Student: The target is a RiboL-PSP-HEPN domain-containing protein from Actinomycetes: MVGGPAPGRRTRTQAINWALVVILSSELQGFFRDLHDESAEFLALRLARGNQSHFTLMRNNFTANRELDRVNPKPETIKADFARLGVDLWSDIEARVQSGARWRQQLDRLNQARNAVAHNDPVRVSRLVAAGYPLNLATVNAWRAACIGVARNADKVVGDHMMKATGVRPW

The starting design is a 69-residue minibinder: KIFYLLDDDIDLEKIKKIVEKYDDIDNEEEIKEKIEEIIENGDENSEEGQEEIAILMILLLIFELEKNQ

Predicted starting complex, target first:
Amino acid sequence: MVGGPAPGRRTRTQAINWALVVILSSELQGFFRDLHDESAEFLALRLARGNQSHFTLMRNNFTANRELDRVNPKPETIKADFARLGVDLWSDIEARVQSGARWRQQLDRLNQARNAVAHNDPVRVSRLVAAGYPLNLATVNAWRAACIGVARNADKVVGDHMMKATGVRPW
Amino acid sequence: KIFYLLDDDIDLEKIKKIVEKYDDIDNEEEIKEKIEEIIENGDENSEEGQEEIAILMILLLIFELEKNQ
Repeated sequence: MVGGPAPGRRTRTQAINWALVVILSSELQGFFRDLHDESAEFLALRLARGNQSHFTLMRNNFTANRELDRVNPKPETIKADFARLGVDLWSDIEARVQSGARWRQQLDRLNQARNAVAHNDPVRVSRLVAAGYPLNLATVNAWRAACIGVARNADKVVGDHMMKATGVRPW
Repeated sequence: KIFYLLDDDIDLEKIKKIVEKYDDIDNEEEIKEKIEEIIENGDENSEEGQEEIAILMILLLIFELEKNQ
């Protein structure tokens, strides 16, 4: 064998950064799943007006086979799930906060990073580095900041929508 | 629900330095048992408990990632 590179064994520092990417992506998904659950429940309850059959119908249709239960979070699948509740999620966040579009792009890159790590795919990792997203702690902290900013603003945007849709503030 | 890395008070630099010092990670089940112990004792609501869980989750994920190499 010509002196090729060593097998793709990760350094300790690289392994930590990869683990942080996976955990961060998982926590983001958990946050959005919780927000979606609470919102769907609230909306179905208010719209059903005490009719249990309507409540069950609406809640089931709001949450059945949603992307948040099946795939790792990315902006487009999160958008699709919240559209079921009548929320134009990214448009509303971006109208609130100048950084919203940048955060959305960063979350898309985080999803790409999570998938690259999960598949142990050096080609995808190289693409992320070339796009300005080396898998180091500084990038992870930037992704973490974007997740925190998005989570705070999504909570506000969805709550405002629920108030508008029902006349009652959920949180 | 507690989101350990989405908590602005968690210091990832500190956690990474602590995890880097774990040279002899030997037992995935021991890590899981320690996480369960922290939760059973109610310590997961303290800053120190949340930090320890984050460290243990990172160690668990490193173990899983190395298993798949």

Where do they meet?

Tutor: On a mostly helical site. The binder's first and third helices cover a hydrophobic patch including target Ile16, Ala19, Leu20 and Ile23, while its N-terminal loop makes backbone hydrogen bonds with target Glu27 and Arg144. Every structure and binding effect here is computed, not measured.

Student: By your best estimate, does phenylalanine in place of Leu65 strengthen, weaken or preserve binding?

Tutor: It strengthens it, by this prediction, and becomes the running best. In the third helix, Leu65 touches target Trp18, Ala19 and Val117 and has a backbone hydrogen bond with Arg10. Phenylalanine keeps only Trp18 and Ala19, while binder Lys16 and Met57 lose their packing against target Leu137 and Ile23. The ring may fit better beside Trp18, but the contacts alone don't explain the gain.

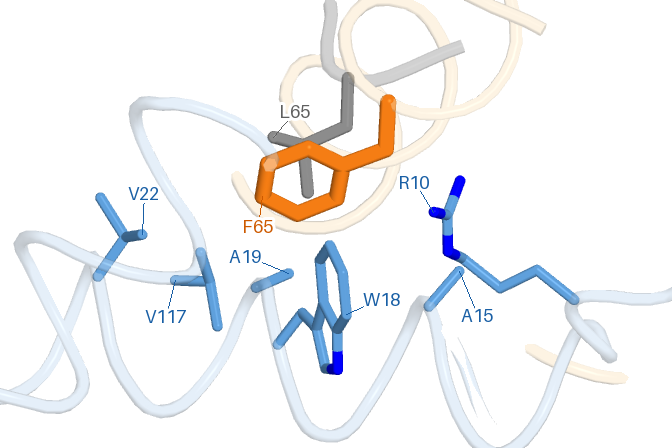
Phenylalanine (orange) in place of Leu65 (gray), with target residues including Trp18, Ala19 and Val117 in blue. These views use one predicted model apiece and draw its polar contacts as dashes; the text follows the consensus of the predictions, so the two can differ.

Student: Before I order methionine in place of both Leu5 and Asp8, does that hurt binding?

Tutor: Yes, predicted binding suffers badly. In the loop, Leu5 nestles against target Leu20, Ile23, Leu24 and Glu27, with backbone hydrogen bonds to Glu27 and Arg144. Asp8 also has one to Arg144. The variant has no reliable bound structure, and either replacement could be responsible.

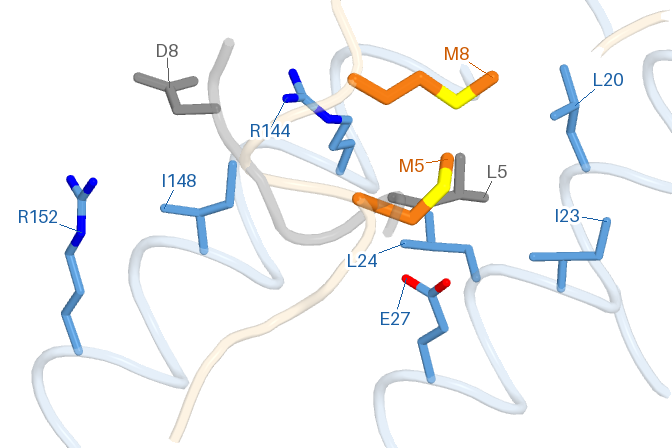
Methionine in place of Leu5 and Asp8, with target Leu20, Ile23, Leu24, Glu27 and Arg144.

Student: Is tyrosine in place of Phe3 affinity-enhancing, affinity-reducing or neutral?

Tutor: Strongly affinity-reducing, as modelled. This loop phenylalanine lies against target Glu27, Gly30 and Phe31, and with tyrosine the binder's placement becomes uncertain. Glycine lets a ring sit close to a helix, perhaps leaving no room for an added hydroxyl.

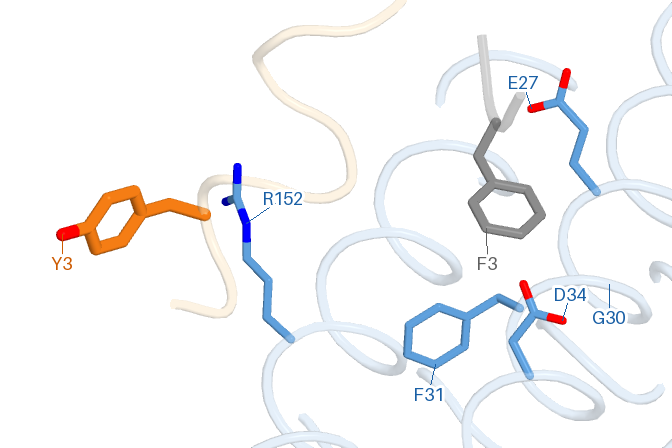
Tyrosine in place of Phe3, overlaid on the earlier pose, with target Glu27, Gly30 and Phe31.

Student: Which way does binding move with tyrosine in place of Ile2 and serine in place of Glu20?

Tutor: Sharply downward, in the prediction. Ile2, in the loop, only grazes target Glu27. Glu20, in the first helix, hydrogen-bonds to target Thr13 and rests against Ile16. No dependable complex emerges, and this round cannot separate the two replacements.

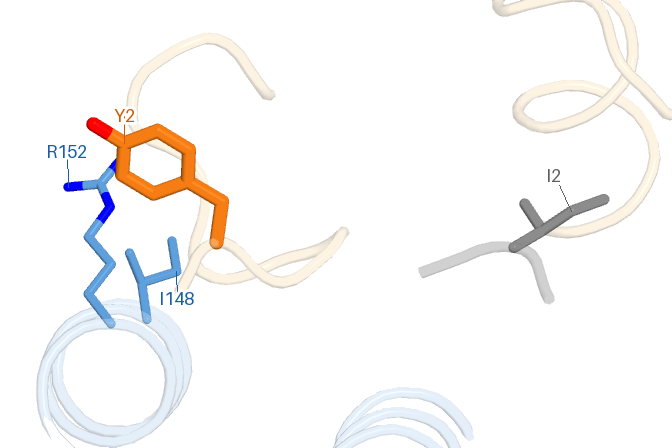
Tyrosine in place of Ile2, overlaid on the earlier pose, with target Ile148 and Arg152.

Student: I'm considering glutamine in place of Asp9. Does it bind better or worse than the running best?

Tutor: Much worse, by the computation. Asp9 is a loop residue that just brushes target Arg144, yet the variant cannot be placed with confidence. Losing a negative charge near arginine may matter, though so faint a contact explains little.

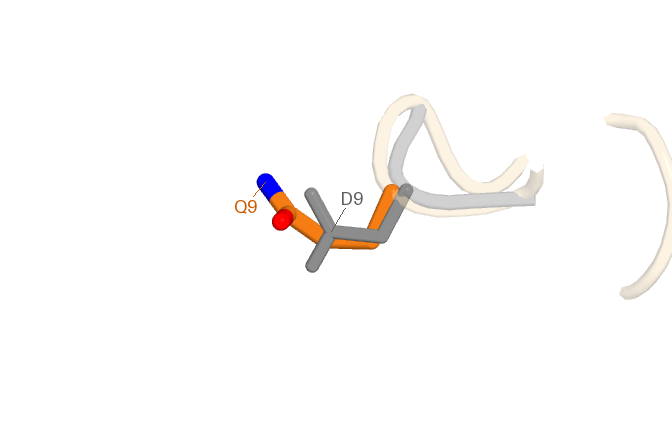
Glutamine in place of Asp9, with no target residue close enough to draw.

Student: Could glutamine in place of Ile10 weaken the interaction?

Tutor: Yes, it is expected to weaken it greatly. Ile10, just before the first helix, has a backbone hydrogen bond with target Arg144, while glutamine's contacts are unresolved. Possibly a branched, nonpolar side chain holds the loop in shape for that bond.

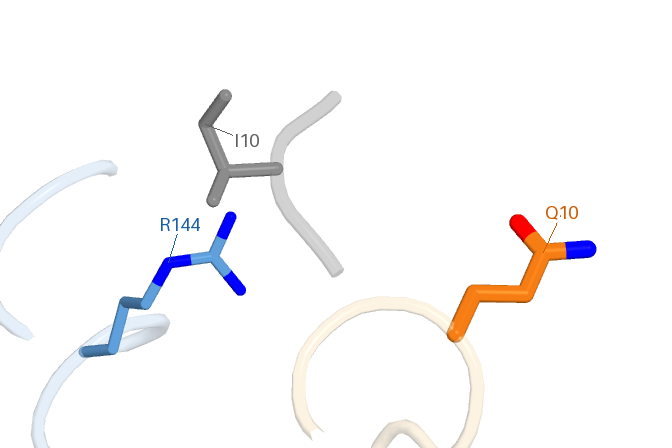
Glutamine in place of Ile10, overlaid on the earlier pose, with target Arg144.

Student: What is your estimate for serine in place of Asn68?

Tutor: It weakens predicted binding a great deal. At the end of the third helix, both residues scarcely reach target Asn120, and binder Gln69 even gains a hydrogen bond to target Gln14. These contacts don't account for the loss.

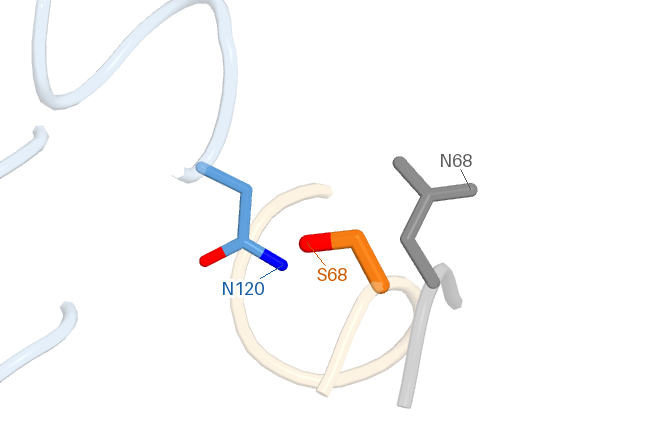
Serine in place of Asn68, with target Asn120.

Student: If I order serine in place of Glu20 alone, does binding suffer?

Tutor: Yes, severely, according to the prediction, so this replacement is harmful even without the change at Ile2. There is no trustworthy structure to inspect, but serine is uncharged and may be too short to reproduce glutamate's contacts with target Thr13 and Ile16.

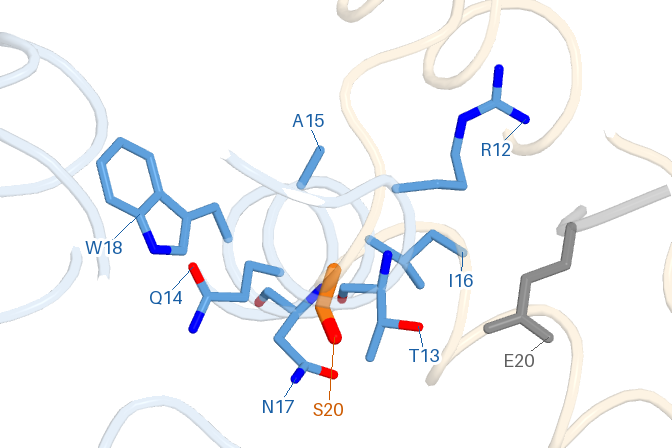
Serine in place of Glu20, overlaid on the earlier pose, with target Arg12, Thr13 and Ile16.

Student: How would you classify methionine in place of Phe65?

Tutor: As markedly reducing predicted affinity. Phenylalanine sits against target Trp18 and Ala19, whereas methionine leaves the binding arrangement in doubt. Since leucine, phenylalanine and methionine are all hydrophobic, shape and rigidity probably matter here too.

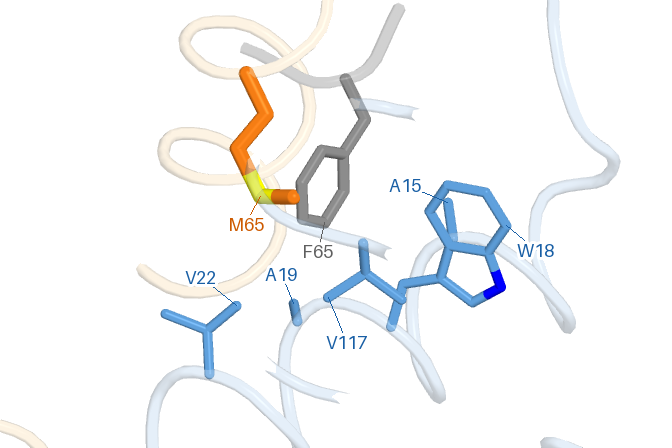
Methionine in place of Phe65, with target Ala15, Trp18 and Ala19.

Student: With tyrosine in place of Leu5 and leucine in place of Asn68, what is the direction of any change?

Tutor: Downward: computed binding deteriorates steeply, with no convincing complex. Tyrosine may be too bulky for leucine's place among target Leu20, Ile23 and Leu24. But the replacement at Asn68, beside target Asn120, could also contribute.

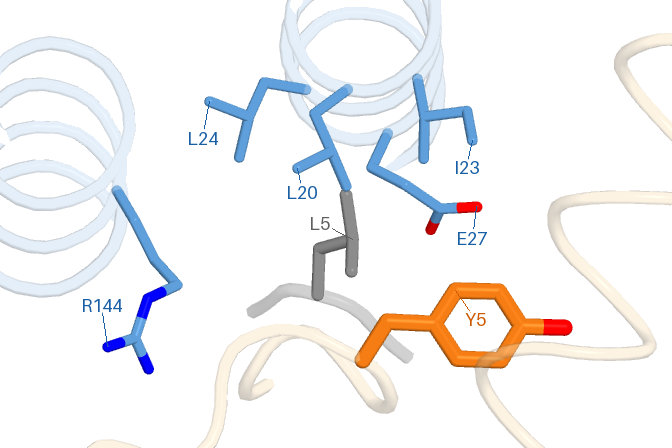
Tyrosine in place of Leu5, with target Leu20, Ile23, Leu24 and Glu27.

Student: Would arginine in place of Phe65 bind better or worse than the running best?

Tutor: Far worse, as predicted, and its position on the target is unclear. A flexible, charged chain is presumably a poor substitute for a ring against target Trp18 and Ala19, because burying a charge costs it its interactions with water.

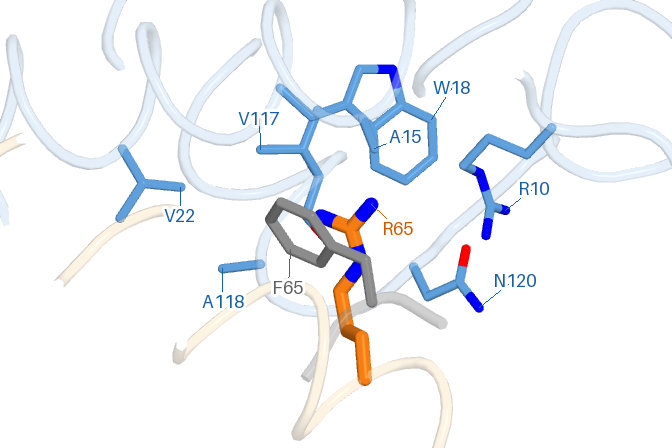
Arginine in place of Phe65, overlaid on the earlier pose, with target Arg10, Trp18 and Val117.

Student: Could lysine in place of Glu33 weaken the interaction?

Tutor: Unlikely; it is predicted to stay similar, and the running best keeps Glu33. Neither residue makes lasting contact with the target from this spot in the second helix, which may be why reversing the charge is tolerated.

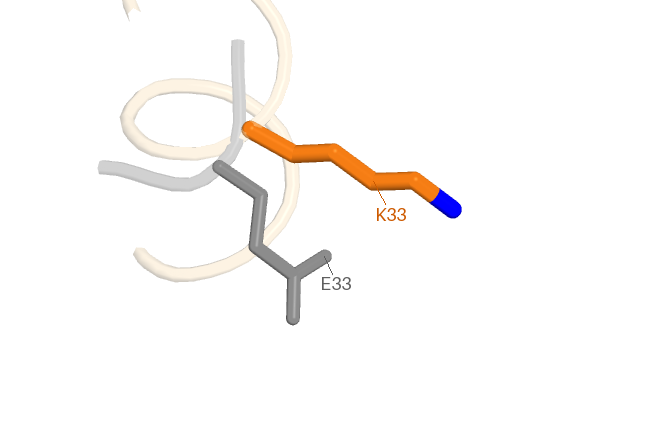
Lysine in place of Glu33, with no target residue within drawing range.

Student: Does tyrosine in place of Ile10 strengthen, weaken or preserve binding?

Tutor: It weakens it substantially, by the computed estimate. The complex is too uncertain to show whether the backbone bond with target Arg144 survives. With glutamine also faring poorly, I infer that this position prefers a compact aliphatic side chain.

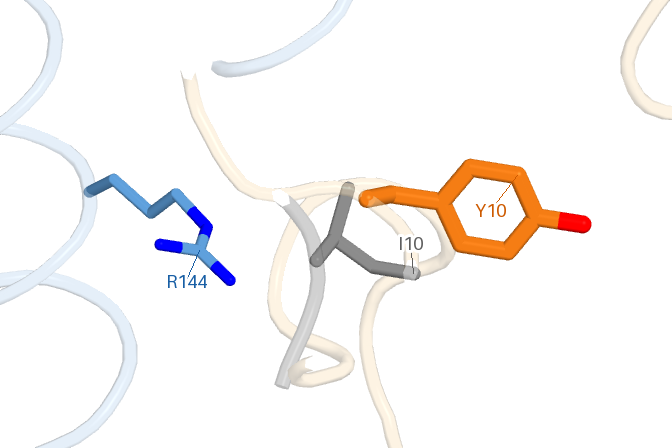
Tyrosine in place of Ile10, with target Arg144.

Student: Before they go on the order sheet, do tyrosine in place of Glu20 and valine in place of Ile58 together hurt binding?

Tutor: Yes, modelled binding suffers heavily, and no clear pose results. Ile58, in the third helix, covers target Ile16, Ala19, Leu20 and Ile23, a space valine may underfill. Tyrosine may also disrupt Glu20's bond to target Thr13, so the blame cannot be assigned.

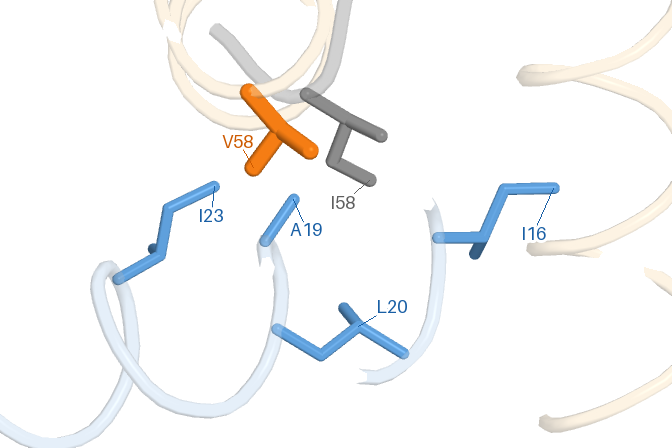
Valine in place of Ile58, overlaid on the earlier pose, with target Ile16, Ala19, Leu20 and Ile23.

Student: Classify glutamate in place of Asp8: enhancing, reducing or neutral?

Tutor: Strongly affinity-enhancing, in the prediction, and it joins Phe65 in the running best. Aspartate's backbone hydrogen bond with target Arg144 gives way to a salt bridge with target Arg152. The charge is unchanged, so the extra methylene probably supplies the reach.

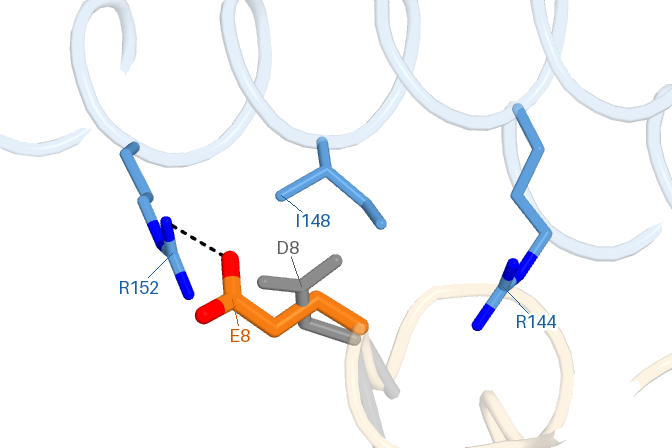
Glutamate in place of Asp8, with target Arg144, Ile148 and Arg152.

Student: Which direction does binding take with leucine in place of Ile25?

Tutor: A long way downward, as computed. Ile25, in the loop after the first helix, skims target Arg12, while leucine has no consistent contact. Binder Lys16 also loses its packing on target Thr13, as does Ile58 on Ala19. The altered branching may shift how the helices sit.

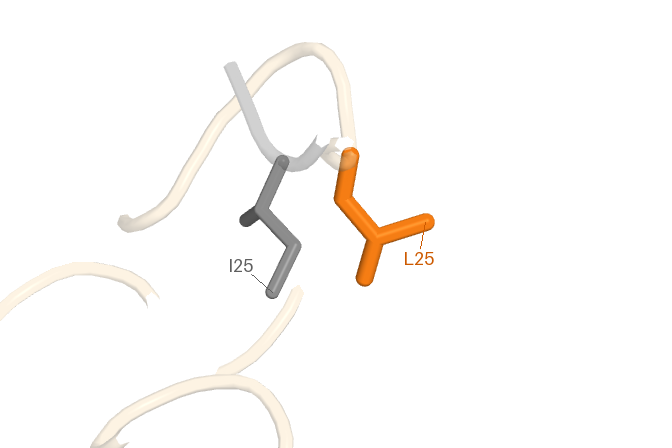
Leucine in place of Ile25, with the old binder overlaid on the new pose and no target residue near enough to draw.

Student: Could valine in place of Ile10, with lysine in place of Met57, weaken the interaction?

Tutor: Unlikely; the pair is predicted to strengthen it, and both enter the running best. Valine, branched like isoleucine, retains the backbone bond with target Arg144. In the third helix, lysine only grazes target Ile23, as methionine does. Binder Leu12 gains packing against target Leu20, while Lys16 loses it against Thr13. Neither replacement can be credited alone.

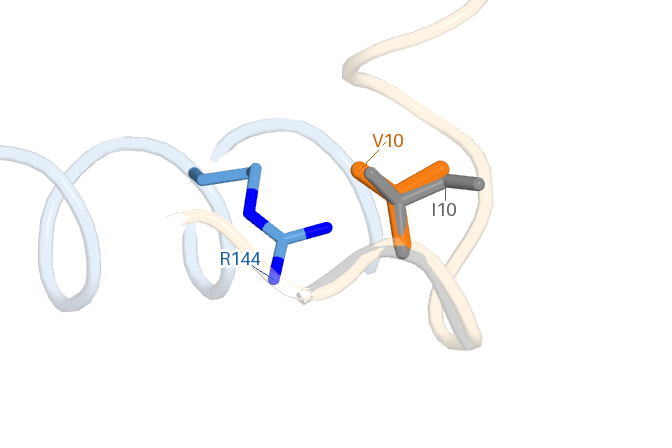
Valine in place of Ile10, with target Arg144.

Student: Which design is best overall?

Tutor: The one carrying Glu8, Val10, Lys57 and Phe65, with a confidently modelled interface and far better predicted binding than the start: KIFYLLDEDVDLEKIKKIVEKYDDIDNEEEIKEKIEEIIENGDENSEEGQEEIAILKILLLIFEFEKNQ

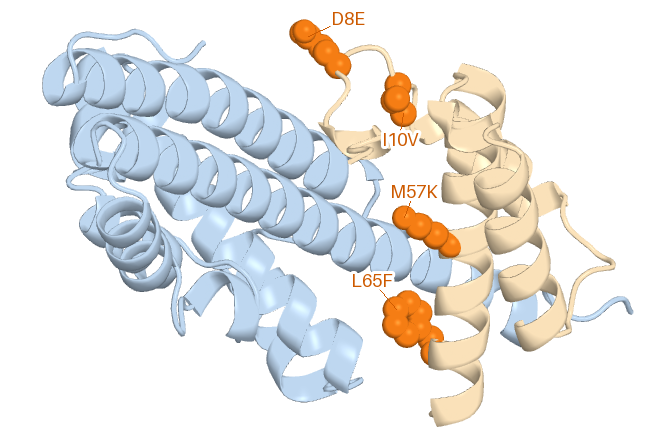
The final complex, with the target pale blue, the binder pale orange and the side chains that differ from the start as orange spheres.

Student: So what does this target want from a binder?

Tutor: The predictions favor a loop that lays Phe3 against target Gly30 and Phe31, fits Leu5 among target Leu20, Ile23 and Leu24, and makes backbone hydrogen bonds with Glu27 and Arg144. Binder position 8 does best with an acid long enough to reach target Arg152, and position 10 with a compact, branched, nonpolar residue.

On the binder's helices, they favor hydrophobic Leu12, Ile58, Leu61 and Ile62 over the patch around target Ile16, Ala19 and Leu20, along with Glu20 beside target Ile16 and Phe65 against target Trp18.

They disfavor tyrosine at binder position 3, glutamine or tyrosine at 10, serine at 20, and methionine or arginine at 65. They also favor keeping Asp9, Ile25 and Asn68: a residue with little target contact is not necessarily free to change.